User: The target is the PRD domain of LicT, a transcription antiterminator from Bacillus subtilis.

Target sequence: DIPIECMEVSEEIISYAKLQLGKKLNDSIYVSLTDHINFAIQRNQKGLDIKNALLWETKRLYKDEFAIGKEALVMVKNKTGVSLPEDEAGFIALHIVNAELNEEMP

Starting minibinder: SREARIAADSRRQIKYLRKANATLARLRKRFYAGELTRRDIRTARRIRRNVRRIQRKLRKLRPSEEPPELHFLFPTAYFGLLFLKKLISMQ

Predicted complex (target, then binder):
Amino acid sequence: DIPIECMEVSEEIISYAKLQLGKKLNDSIYVSLTDHINFAIQRNQKGLDIKNALLWETKRLYKDEFAIGKEALVMVKNKTGVSLPEDEAGFIALHIVNAELNEEMP
Amino acid sequence: SREARIAADSRRQIKYLRKANATLARLRKRFYAGELTRRDIRTARRIRRNVRRIQRKLRKLRPSEEPPELHFLFPTAYFGLLFLKKLISMQ
Repeated sequence: DIPIECMEVSEEIISYAKLQLGKKLNDSIYVSLTDHINFAIQRNQKGLDIKNALLWETKRLYKDEFAIGKEALVMVKNKTGVSLPEDEAGFIALHIVNAELNEEMP
Repeated sequence: SREARIAADSRRQIKYLRKANATLARLRKRFYAGELTRRDIRTARRIRRNVRRIQRKLRKLRPSEEPPELHFLFPTAYFGLLFLKKLISMQ
């Protein structure tokens, strides 16, 4: 049901995040990130713009994760041809943060 | 009918999540002002329980059955709770 490209890019993003952060990430991120990216692509293709109400806080509090989120948008563009907005980099960053916290607190 | 039940649940979930997101935004502001109380933390925990209940219901829906509003309202609430938890842990 989910395109193989979404699964492949999610794996790429997660591997990159682990290396950049030097941390373990809870395995739940594979499903949650893949689902999120799939819906984000569908929204973008329908011309539906969504705003991330936590974007400013994410940029300031989770600088490393947000930087990874921006690189993830490049990976998504390269794999799928879809250019997702910065708001979606913020959501990707938060999925990464969630995986960090869930690894610490099962 | 199943369709009527889903529509009614969705309307209640959307209304709740809008209110919850507004409350969480207010709690972040109170945190920045140094005014977050233990009562505020209990409020956030109550919102978390309700958001988890909504999450369980959403997992039972097919993608075609999920209202578009929930695609952003639910993640905003879910991550808003995580953001607040992170802020509190930094004290």

All structures and outcomes here come from computation, not from measurement. What does M90V do to the binder?

Advisor: The starting binder cannot be placed reliably on the target, so M90, in its third helix, has no assignable partners. The replacement leaves predicted binding about the same, and the placement stays uncertain with the shorter valine. M90 is kept.

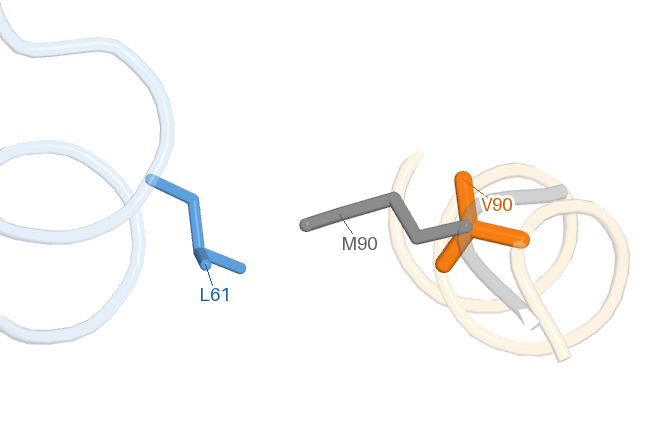
Binder replacement M90V beside target L61, with the old side chain gray, the new one orange and the target blue. The close-ups each come from a single predicted structure, whose polar contacts are dashed; only those that persist from model to model count as bonds in the text.

User: What about R28V, in the binder's first helix?

Advisor: The partners of R28 are equally unclear. Valine ranks worse and is dropped. It removes a positive charge and suits helices less well, but without a dependable structure either explanation is a guess.

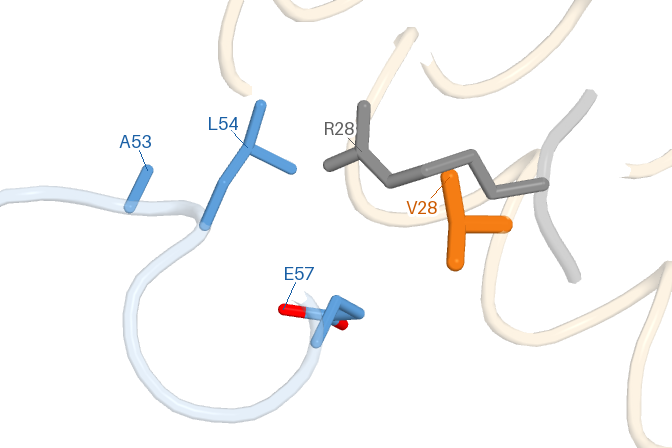
R28V with target A53, L54 and E57.

User: And Y32N, one turn along?

Advisor: Y32 has no reliable contacts either. This replacement is expected to hurt, so tyrosine stays. The complex remains ill defined, leaving no contacts to explain the result.

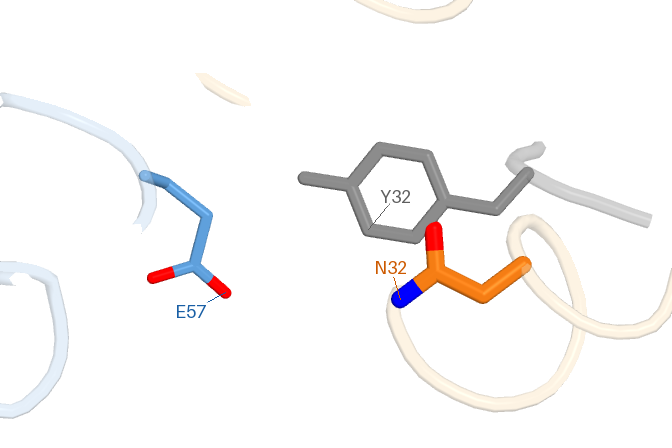
Y32N beside target E57.

User: How does H71W fare?

Advisor: H71 lies in the binder's third helix, its partners undetermined. Tryptophan is predicted to impair binding and is set aside. Its larger ring may be hard to accommodate, though the placement is too uncertain to tell.

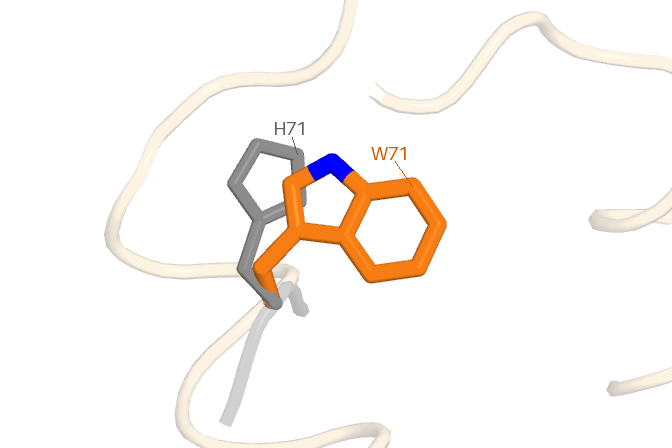
H71W, with the old binder superimposed on the new placement.

User: What happens with P68D?

Advisor: P68 sits early in the same helix, again without clear contacts. Aspartate is predicted to stabilize the complex, and this variant becomes the current lead. The binder now has a defined position, with D68 forming a salt bridge to target K46. That charge pairing probably helps orient the helix.

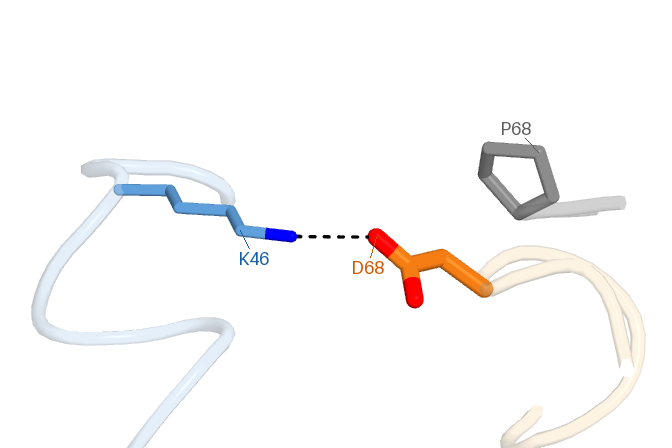
P68D beside target K46.

User: On that background, what does F72Q do?

Advisor: F72, in the third helix, rests against target I50. Predicted binding hardly changes, so phenylalanine stays. Glutamine still meets I50 and adds a hydrogen bond to the target backbone at K51. The binder shifts, gaining contacts that include target L48 and H36, while losing its R28 salt bridge to target E57 and its Y78 hydrogen bond to target N98. The gains and losses may cancel.

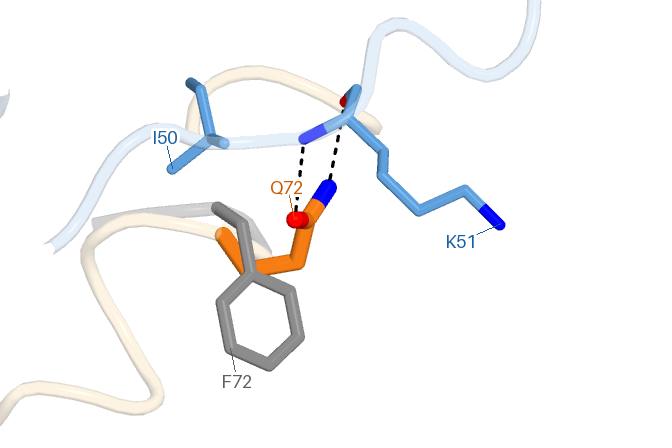
F72Q with target I50 and K51, the old binder superimposed on the new placement.

User: What about P75E?

Advisor: P75 lies within the third helix and makes no consistent contact with the target. Glutamate is predicted to improve binding greatly, making P68D+P75E the current lead. E75 hydrogen bonds to target H36 and H95 and lies against H36. Binder F79 trades target N98 for F91, while binder K86 leaves target Y62.

Two effects plausibly combine: the carboxylate engages both histidines, and removing proline restores a backbone NH that can support the helix. This trial cannot separate them.

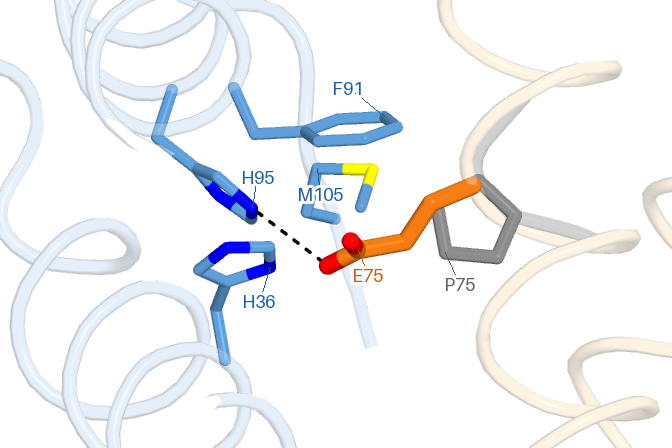
P75E among target H36, F91, H95 and M105.

User: How does Y32N behave in the current lead?

Advisor: Here Y32 hydrogen bonds to target E57. The variant ranks about level and is not carried forward. Asparagine makes no lasting contact, and binder R28 loses its salt bridge to E57. A new bridge from binder R62 to target D1 may compensate. Since Y32N ranks worse in the starting binder, its effect seems to depend on the background.

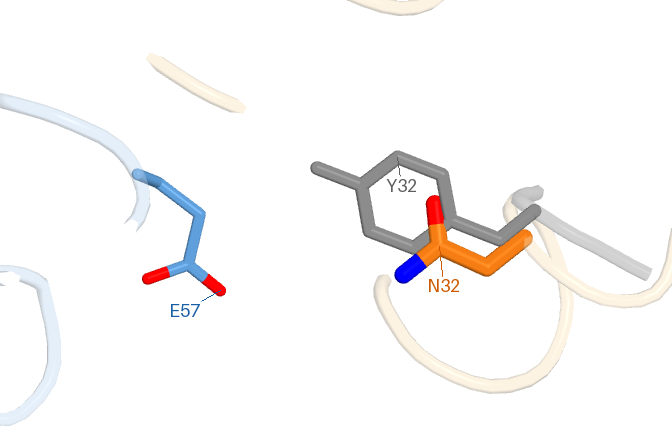
Y32N and target E57.

User: And Y78F?

Advisor: Y78, in the third helix, lies against target N98 and M105, hydrogen bonding to N98 and the backbone of E104. Removing its hydroxyl has little predicted effect, and the current lead stands. Phenylalanine loses both hydrogen bonds and the M105 contact but still touches N98, suggesting that the ring matters more than the hydroxyl.

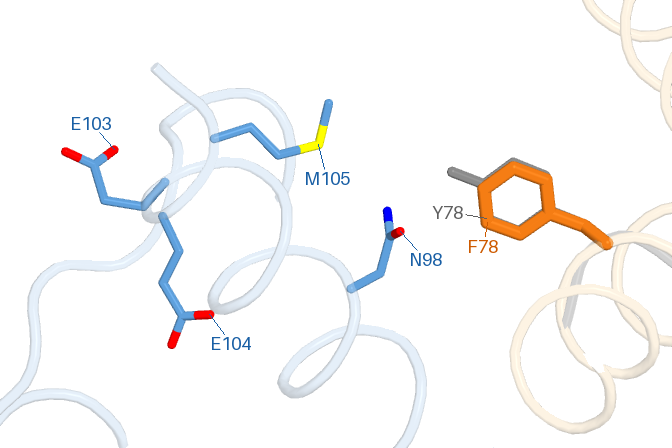
Y78F with target N98, E103, E104 and M105.

User: What does F72D do?

Advisor: F72 now nestles against target I50 and F91. Aspartate is predicted to destabilize the complex and is rejected. It forms a salt bridge with target R43 but gives up both hydrophobic contacts, and binder L82 loses target N98. Glutamine is tolerated in the earlier background, so polarity alone is unlikely to be the problem. A short, charged side chain probably fails to cover this nonpolar patch.

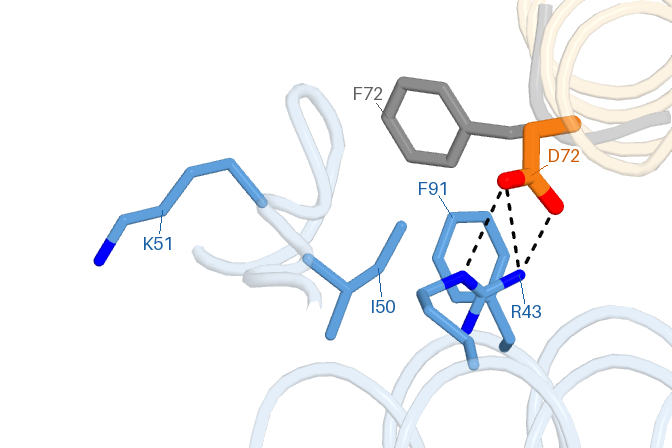
F72D among target R43, I50, K51 and F91.

User: How about K85N?

Advisor: K85, further along the third helix, forms a salt bridge with target E103. The variant is predicted to bind about as well, so lysine remains. Asparagine finds no regular partner, while binder R62 pairs with target D1. The lost bridge may be offset, or simply worth little, as is common for charge pairs exposed to water.

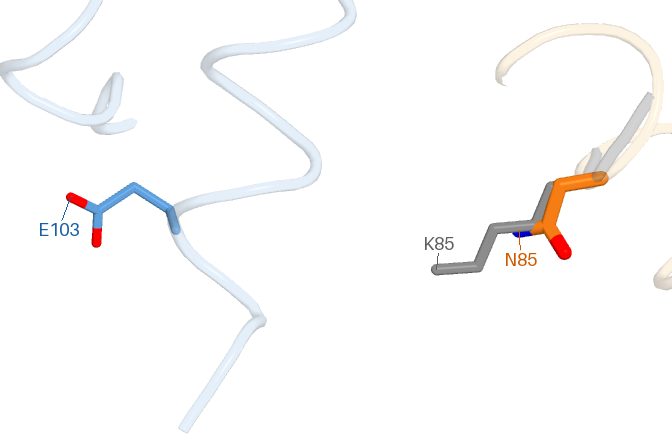
K85N beside target E103.

User: What happens with P63V?

Advisor: P63, in a binder loop, touches target D1 and I2. The ranking is essentially unchanged, and proline is retained. Valine keeps I2 and exchanges D1 for target F39. Either small nonpolar side chain appears adequate here.

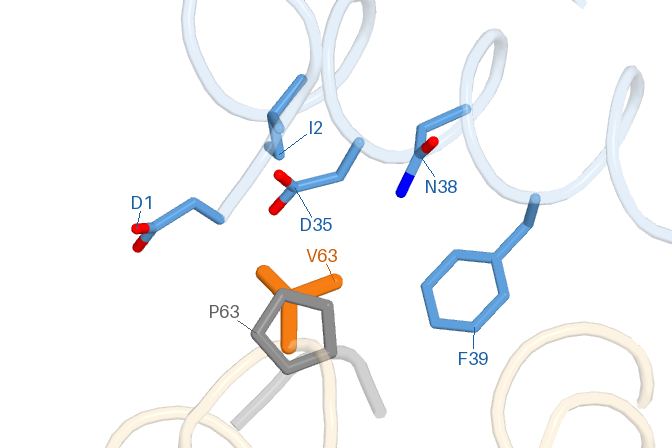
P63V with target D1, I2, D35, N38 and F39.

User: And Y78H?

Advisor: Y78 contacts target N98, M105 and the E104 backbone. Histidine is expected neither to help nor to hurt, and is not adopted. It preserves the packing and hydrogen bond with N98 but loses the other two partners. All three rings tried here touch N98, which may be all this position needs.

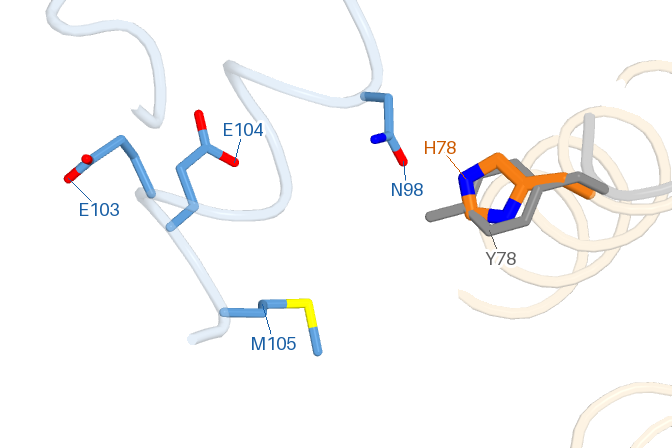
Y78H with target N98, E103, E104 and M105.

User: What does F83I do?

Advisor: F83, in the third helix, presses against target L54, E57, T58, L61, Y62 and L94. Isoleucine ranks better and joins the current lead. It touches only L54, E57 and L94, but other contacts appear: binder L82 with target Y62, binder Y32 with target W56, and binder D68 with target F39. Binder Y78 loses target M105. The smaller hydrophobic side chain may let its neighbours settle more closely against the target.

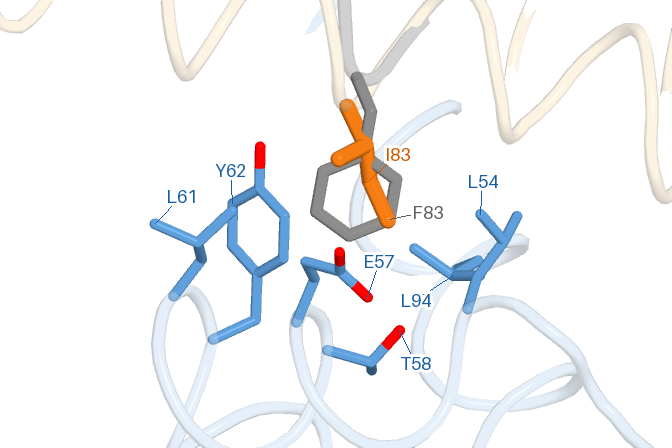
F83I among target L54, E57, T58, L61, Y62 and L94.

User: Which design ranks best overall, and what does this target want?

Advisor: The best is P68D+P75E+F83I, predicted to bind far better than the start.

Its sequence: SREARIAADSRRQIKYLRKANATLARLRKRFYAGELTRRDIRTARRIRRNVRRIQRKLRKLRPSEEPDELHFLFETAYFGLLILKKLISMQ

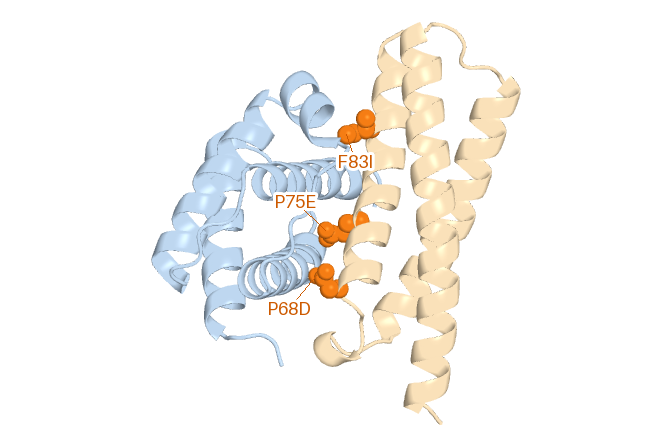
The final complex, with the target pale blue, the binder pale orange and the side chains that differ from the start as orange spheres.

The predictions favor an interface carried by the binder's third helix, with glutamate at position 75 bonding to target H36 and H95. Hydrophobic binder residues cover much of the rest: F72 meets target I50 and F91, F79 meets target F91, L94 and H95, and L82 meets target Y62, V97, N98 and L101. At binder position 83, isoleucine is preferred to phenylalanine, while binder K86, L87 and M90 gather around target L61.

Aspartate is favored over proline at binder position 68, although in the final complex it rests on target F39 without the K46 salt bridge. From the first helix, binder R28 and Y32 engage target E57 and are worth keeping. Binder positions 63, 78 and 85 tolerate the replacements tried.

The predictions argue against proline at 68 or 75 and aspartate at 72, and, in the poorly placed starting binder, against valine at 28, asparagine at 32 and tryptophan at 71.